# A helical minibinder against a Tremellales DnaJ domain-containing protein

The starting design is a 68-residue minibinder whose two helices lie against a largely helical surface of the target, a DnaJ domain-containing protein from Tremellales. All structures and binding outcomes here are computed, not measured.

Target sequence: MASLLSPLLWSFIPAQLTTTLLPHLSTHLPALFPPSPARTPQYAKNYRNVYTLLITGYLAYTLLQHDTTRGEDLYALLGVSRTVDDEGLKRAFRALSRRYHPDRAGESGGGVFILVRQAYEVLSDPIRRYAYDR

Starting design: SPEEEEALERLIELIEELMELIEELAELQEELEEAQGDSEEFVKVIFKIFDVLQKINTTIVEIMMIPN

Structure prediction before any mutation:
């Protein structure tokens, strides 16, 4: 959800937050953000610094969430150990495919089957598996 | 007045630059979605987004500082 920002929101939200927050920051932290009228060089400095802090925080948060959320636990989806070998991966994939294949489980099983295939595609490729595990 | 015409020309230039940066940001958002399975590429795209947002920051400030 957080990764689905439109371009206007990415450019517009930091600007609006900067404008909203800056008077409060000038009131509570005047040594760092000296109060200044709009359209002055000091206000421009304050604006740029607050905007920079906001985008830095948001993008750092995005990086942290990526590490956490990229782990749909693919091993858990397949019901296998993190140390599983290729034969164990194949056995698990075959068993889940038999149970949830659209031809056998009907349409209600198709969503699970897609997730199972996606997990297997990543873990069965040594390069992609190595990238996933890091 | 010549000063008003010059300020208007500058404003138009900055708005055009801002629109180009927003388009670049849209392209980078697509790249970020494509990079979700590759941590190294994801980080690279995040830094590109940071650079574009900083340019947007600078452009907004330049617009604010246009006389009248």
């Amino acid at each position: 959800m957080a990764s689905l920002l439109s371009p206007l929101l990415w450019s517009f939200i930091p600007a609006q937050l900067t404008t909203t927050l800056l008077p409060h920051l000038s009131t509570h932290l005047p040594a760092l953000f000296p109060p200044s009228p709009a359209r002055t060089p000091q206000y421009a400095k304050n604006y740029r610094n607050v905007y920079t802090l906001l985008i830095t925080g948001y993008l750092a948060y995005t990086l942290l969430q990526h590490d956490t959320t990229r782990g749909e636990d693919l091993y858990a989806l397949l019901g296998v150990s993190r140390t599983v070998d290729d034969e164990g991966l194949k056995r698990a994939f075959r068993a889940l495919s038999r149970r949830y294949h659209p031809d056998r489980a009907g349409e209600s099983g198709g969503g699970v089957f897609i997730l199972v295939r996606q997990a297997y595609e990543v873990l069965s490729d040594p390069i992609r598996r190595y990238a996933y595990d890091r | 007045s010549p000063e008003e015409e010059e300020a208007l020309e500058r404003l138009i230039e900055l708005i055009e630059e801002l629109m180009e940066l927003i388009e670049e940001l849209a392209e980078l958002q697509e790249e970020l979605e494509e990079a979700q399975g590759d941590s190294e590429e994801f980080v690279k795209v995040i830094f590109k987004i940071f650079d574009v947002l900083q340019k947007i920051n600078t452009t907004i400030v330049e617009i604010m500082m246009i006389p009248n």

Binder helix 1 rests on target S6, P7, L8 and W10. Helix 2 runs along the target from H66 to Y43, and its end and the following loop meet target R39. Each variant is compared with the reference, the best design so far. Residues belong to the binder unless labelled as the target's.

## 1. I49→V

I49, in helix 2, lies against target W10 and L59. Shortening it is predicted to be tolerated, and the starting design remains the reference. V49 keeps only target L59, suggesting that its reach to the tryptophan is dispensable.

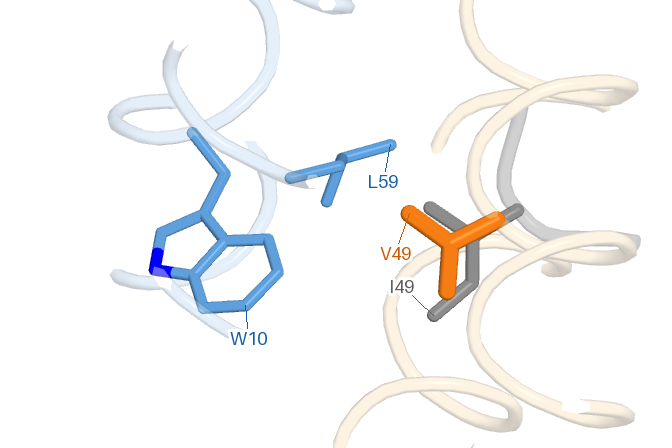
I49→V beside target W10 and L59, with the old side chain gray, the new one orange and target residues blue. Throughout, dashed lines are the polar contacts of just the one model drawn; some don't hold up in repeat predictions, and the text doesn't count them.

## 2. L25→Q/I46→V/F50→L

L25 in helix 1 touches target P7 and W10. In helix 2, I46 meets target L59, T62 and L63, and F50 covers target I55, T56 and L59. Predicted binding is essentially unchanged, and the reference stays. Q25 shifts to target S11, and packing on target W10 thins. V46 and L50 lose the threonines but keep their hydrophobic partners, which may be what matters.

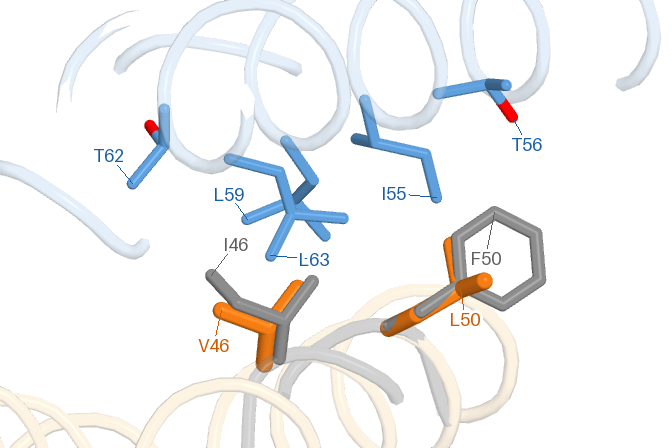
F50→L and I46→V with target I55, T56, L59, T62 and L63.

## 3. F42→Y/F50→Q/I60→G

Along helix 2, F42 contacts target T62, L63 and H66, F50 the patch around target I55, and I60 target Y47. Predicted affinity falls sharply, and no reliable bound arrangement emerges. Glutamine may suit the hydrophobic patch poorly, and glycine removes packing and can destabilize a helix, but the effects cannot be separated.

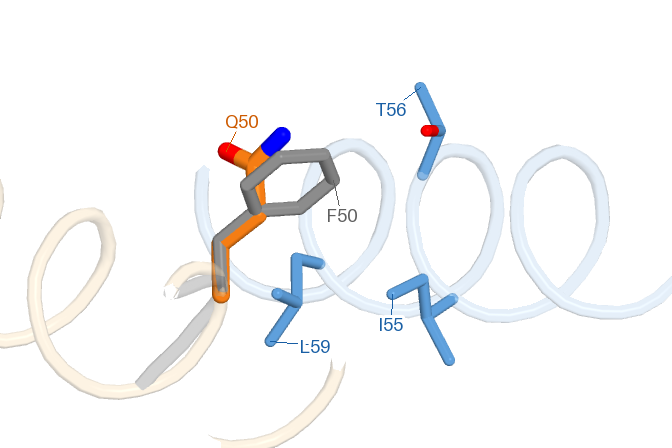
F50→Q, overlaid on the reference pose, with target I55, T56 and L59.

## 4. F42→Y/I60→V/P67→M

F42 sits against target T62, L63 and H66, I60 meets target Y47, and loop residue P67 grazes target R39. The modelled interaction gets much weaker. Y42 loses target T62, V60 scarcely reaches target Y47, and M67 stays peripheral. Looser packing at both ends of helix 2 is a plausible cause.

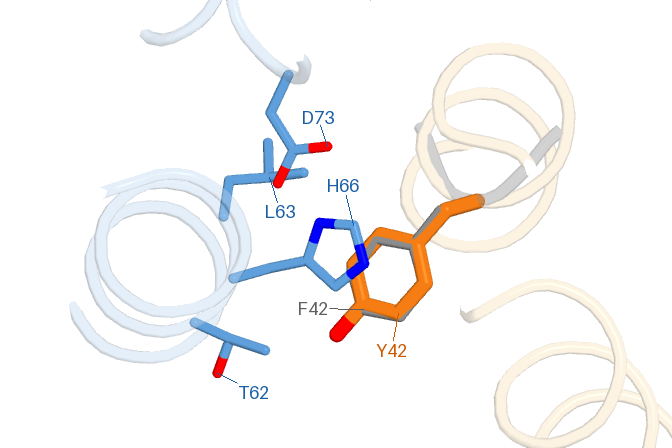
F42→Y near target T62, L63 and H66, with the old binder overlaid on the new pose.

## 5. Q54→N

Q54, midway along helix 2, hydrogen-bonds to target T52 and rests against it and target I55. The change is predicted to be harmful. Asparagine retains the amide but is one carbon shorter, apparently too short to maintain the bond or the packing.

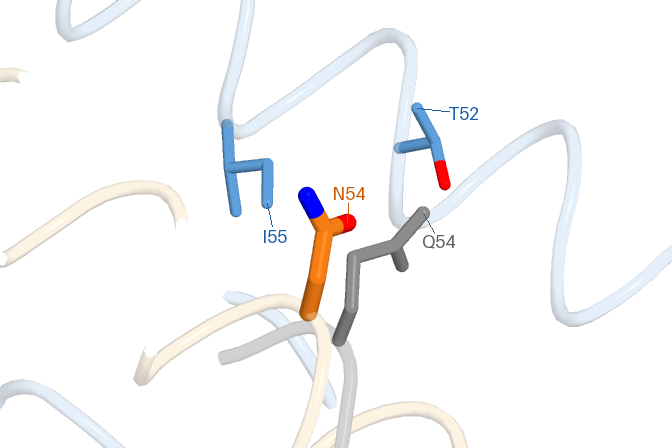
Q54→N with target T52 and I55.

## 6. I49→R/N57→L/I66→T

I49 touches target W10 and L59. N57 hydrogen-bonds to target T52 and the backbone of target R48, while the I66 backbone bonds to target R39. Predicted binding is greatly reduced, and the binder cannot be placed with confidence. Leucine cannot form the side-chain bonds of N57, and arginine brings charge to a hydrophobic site; either could contribute.

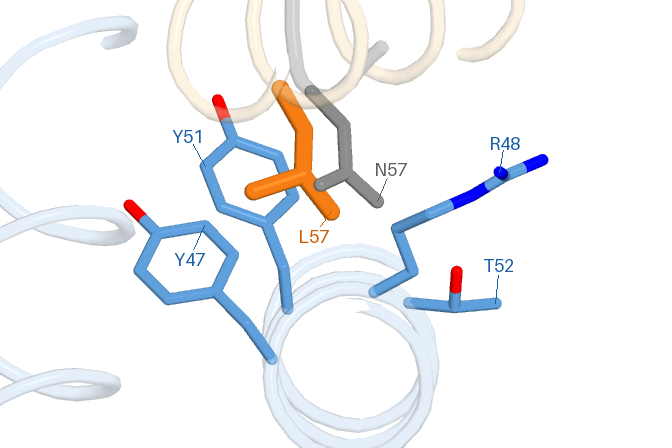
N57→L, overlaid on the reference pose, with target Y47, R48, Y51 and T52.

## 7. F50→K/T58→S/N68→M

F50 covers target I55, T56 and L59, whereas T58 and N68 only brush target R48 and R39, respectively. The combination is predicted to be severely damaging and yields no dependable complex. A lysine charge against the hydrophobic patch is the likeliest cause, though it is not tested alone.

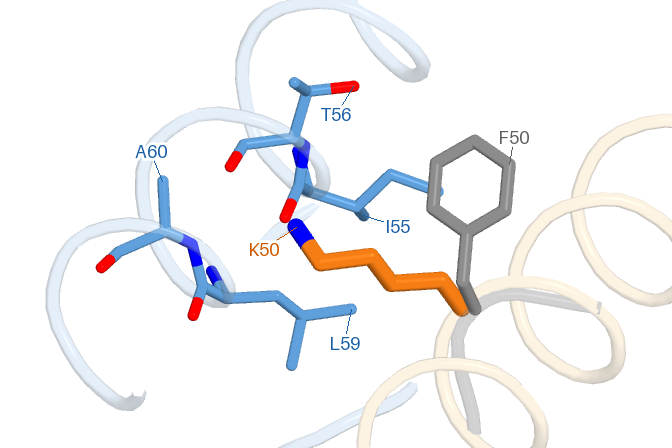
F50→K, overlaid on the reference pose, with target I55, T56, L59 and A60.

## 8. E33→L/I46→F/M65→N

E33 in helix 1 skims target S3, I46 meets target L59, T62 and L63, and M65 lies across target R39, T40, P41 and A44. Predicted affinity drops steeply, leaving the binder's placement uncertain. Phenylalanine may crowd its site, and asparagine may sacrifice the packing of methionine.

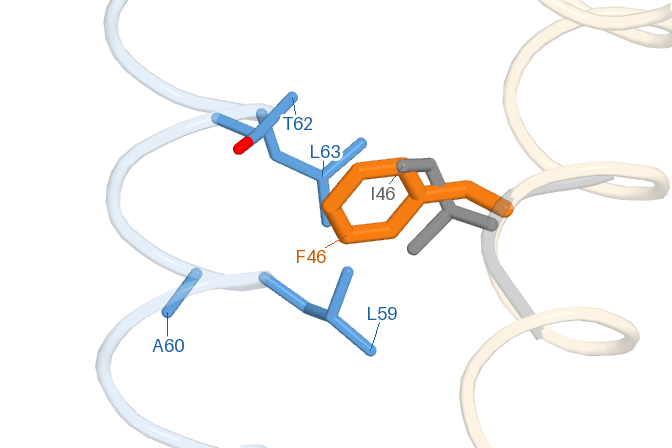
I46→F, overlaid on the reference pose, with target L59, A60, T62 and L63.

## 9. I66→Y

Loop residue I66 bonds through its backbone to target R39. With tyrosine, predicted binding is reduced. The bond survives, while the distant Q29 and L53 lose packing on target S6 and W10, respectively. Variant 2 tolerates those same losses, so the contacts offer no clear explanation.

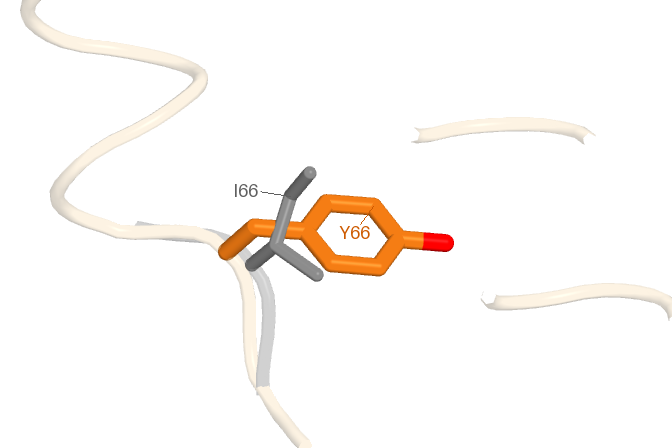
I66→Y, with the old binder overlaid on the new pose.

## 10. I22→Y/F42→L/M64→W

I22 in helix 1 touches target L8, and F42 meets target T62, L63 and H66. M64 lies against target Y43 and Y47, its backbone bonded to target R39. The modelled interaction gets far weaker, with no trustworthy binding geometry. Added bulk at 22 or 64, or loss of the ring at 42, could spoil the fit.

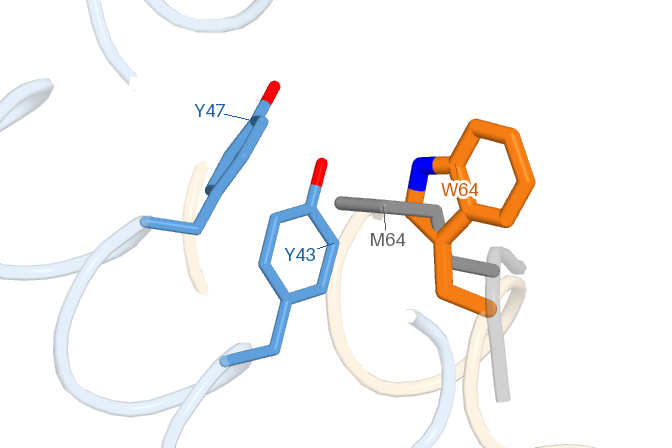
M64→W with target Y43 and Y47.

## 11. L32→M

L32, in helix 1, only just reaches target W10. Methionine is predicted to be harmless and is not carried forward. Its longer, flexible side chain settles against the ring, but this contact seems to add little.

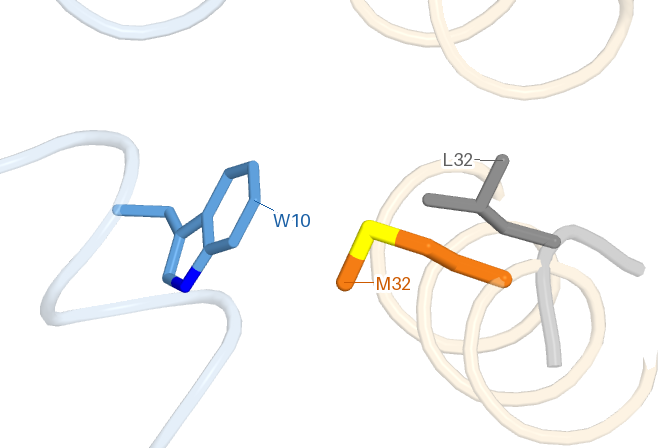
L32→M beside target W10.

## 12. Q36→T/V43→S/I49→V

Q36 and V43 lightly touch target H66 and L63, respectively, and I49 meets target W10 and L59. Predicted binding is about unchanged, so the reference stands. T36 gains a backbone hydrogen bond to target H66, S43 stays marginal, and V49 keeps both partners. The main hydrophobic packing appears undisturbed.

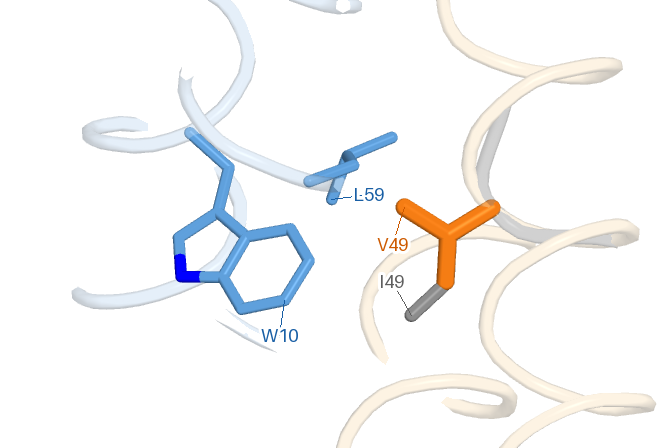
I49→V near target W10 and L59, with the old binder overlaid on the new pose.

## 13. Q54→E

Q54 bonds to target T52 and leans on target I55. Glutamate is predicted to be tolerated, leaving the reference in place. E54 matches glutamine's length and preserves its contacts. Set beside Q54→N, this suggests that reach matters more than charge here.

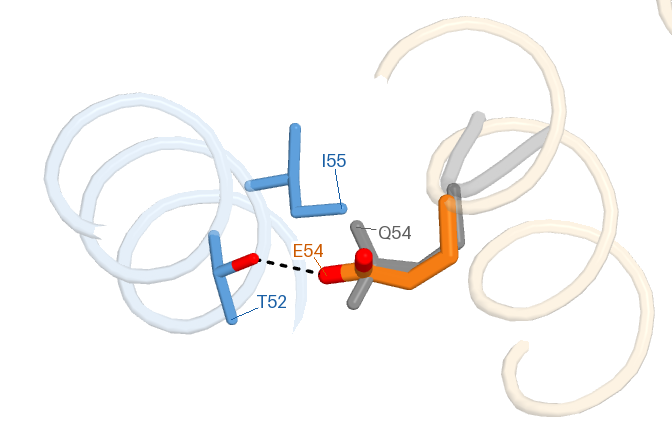
Q54→E with target T52 and I55.

## 14. I56→E

I56, in helix 2, makes only glancing contact with target S11 and Y51. Predicted affinity rises, and this variant becomes the reference. E56 hydrogen-bonds to target S11, which I22 now also touches, while L53 leaves target W10. The gain probably comes from giving the serine hydroxyl a polar partner.

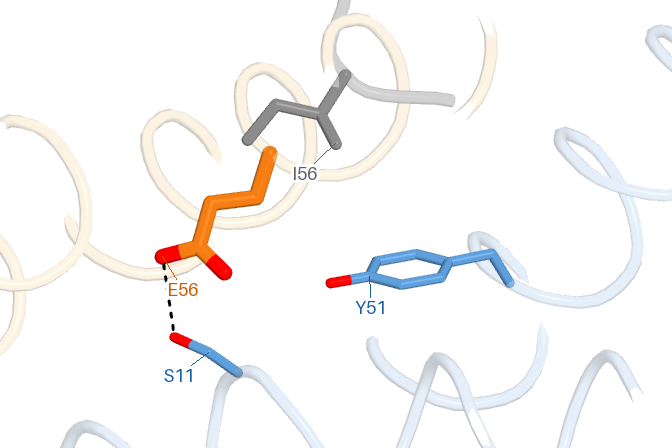
I56→E with target S11 and Y51.

## 15. E40→K

E40, early in helix 2, has no persistent contact with the target. Reversing its charge is predicted to be harmless, and the I56→E design remains the reference. K40 is equally unengaged, which likely explains the tolerance.

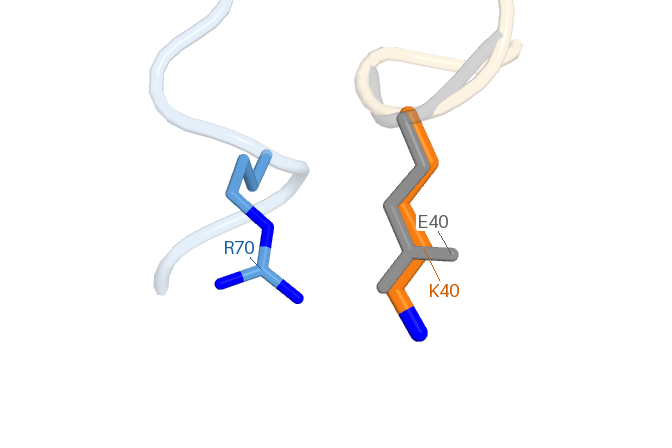
E40→K and target R70, with the old binder overlaid on the new pose.

## 16. I22→Y/E34→Y/F42→V

I22 touches target L8 and S11, E34 has no lasting partner, and F42 meets target T62, L63 and H66. The modelled interaction gets weaker. Y22 keeps its partners and Y34 finds none, but V42 merely grazes target L63, and Q29 loses its bond to target S6. Removing the F42 ring is a likely contributor, though not isolated.

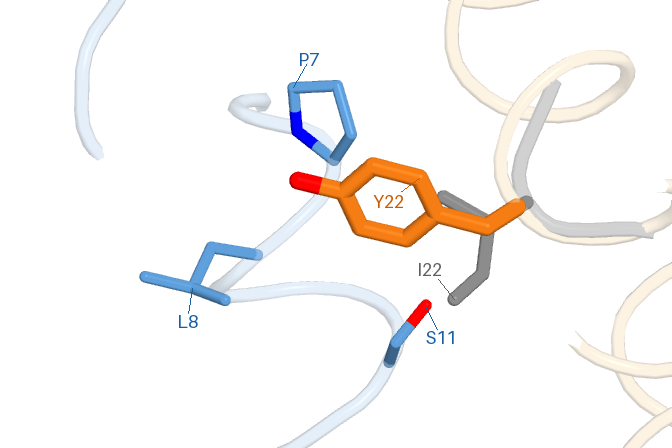
I22→Y with target P7, L8 and S11.

## 17. T58→N/M64→I/I66→T

In the reference, T58 has no consistent contact, M64 rests on target Y43 and Y47, and the M64 and I66 backbones bond to target R39. The set is predicted to be advantageous and joins I56→E in the new reference. N58 hydrogen-bonds to target R48, I64 retains target Y47, and L18 gains target F12, while both backbone bonds disappear. The new polar contact may help offset those losses, but no single change can be credited.

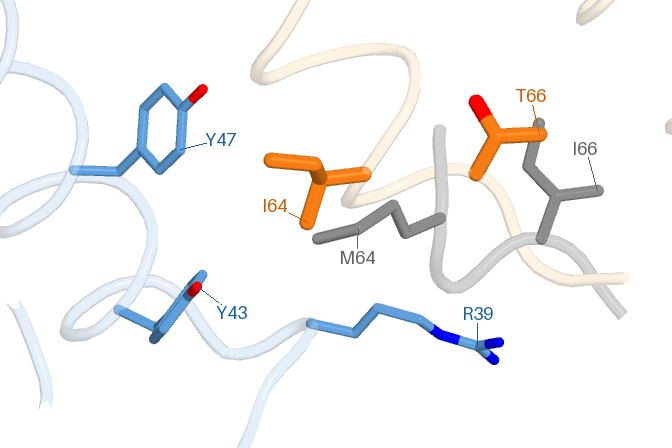
M64→I and I66→T with target R39, Y43 and Y47.

## 18. I46→T

I46 nestles among target L59, T62 and L63. Predicted affinity falls, and the change is not kept. T46 loses target T62, I49 loses target L59, and helix 1 loses target F12. Because similarly sized valine is tolerated in variant 2, the likely problem is threonine's hydroxyl among leucines.

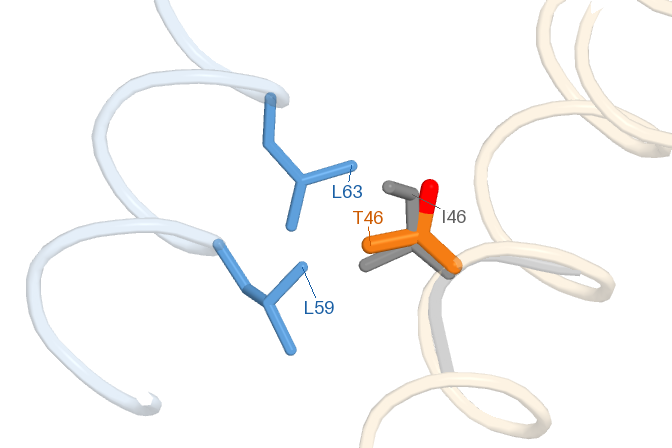
I46→T near target L59 and L63, with the old binder overlaid on the new pose.

## The best design and what the target favors

The best design is variant 17, carrying I56→E/T58→N/M64→I/I66→T. Its predicted binding is greatly improved over the start, and its interface is modelled with confidence.

Final sequence: SPEEEEALERLIELIEELMELIEELAELQEELEEAQGDSEEFVKVIFKIFDVLQKENNTIVEIIMTPN

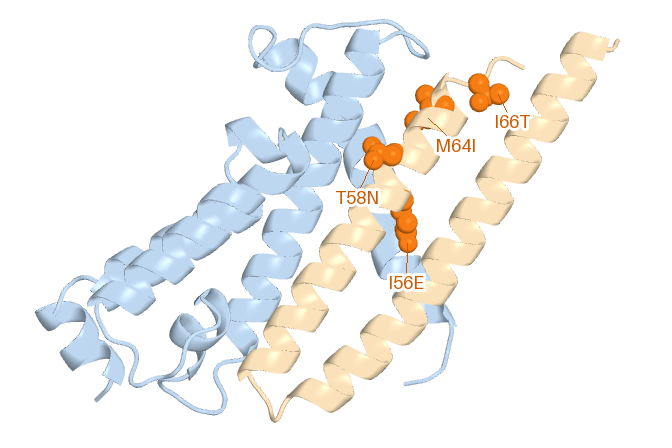
The final complex, with the target pale blue, the binder pale orange and side chains that differ from the start as orange spheres.

The predictions favor hydrophobic side chains at binder positions 42, 46, 49 and 50, facing target I55, L59 and L63. Valine at 46 or 49 and leucine at 50 are tolerated, whereas threonine at 46 is disfavored. Variants that replace F42, enlarge I46, shrink I60 or make 49 or 50 polar all fare worse, although that evidence comes from combined changes.

Farther along helix 2, the predictions favor hydrogen-bonding side chains with enough reach: glutamine or glutamate at 54 for target T52, and glutamate at 56 for target S11. Asparagines at 57 and 58, bonding around target R48, have less direct support. I60, V61 and I64 then supply nonpolar cover for target Y47, while helix 1 covers target P7 through F12.

The changes tried at peripheral positions 32, 36, 40 and 43 matter little. Predicted binding is best served by keeping the hydrophobic face nonpolar and close-fitting, and by avoiding a shorter side chain at 54 or tyrosine at 66.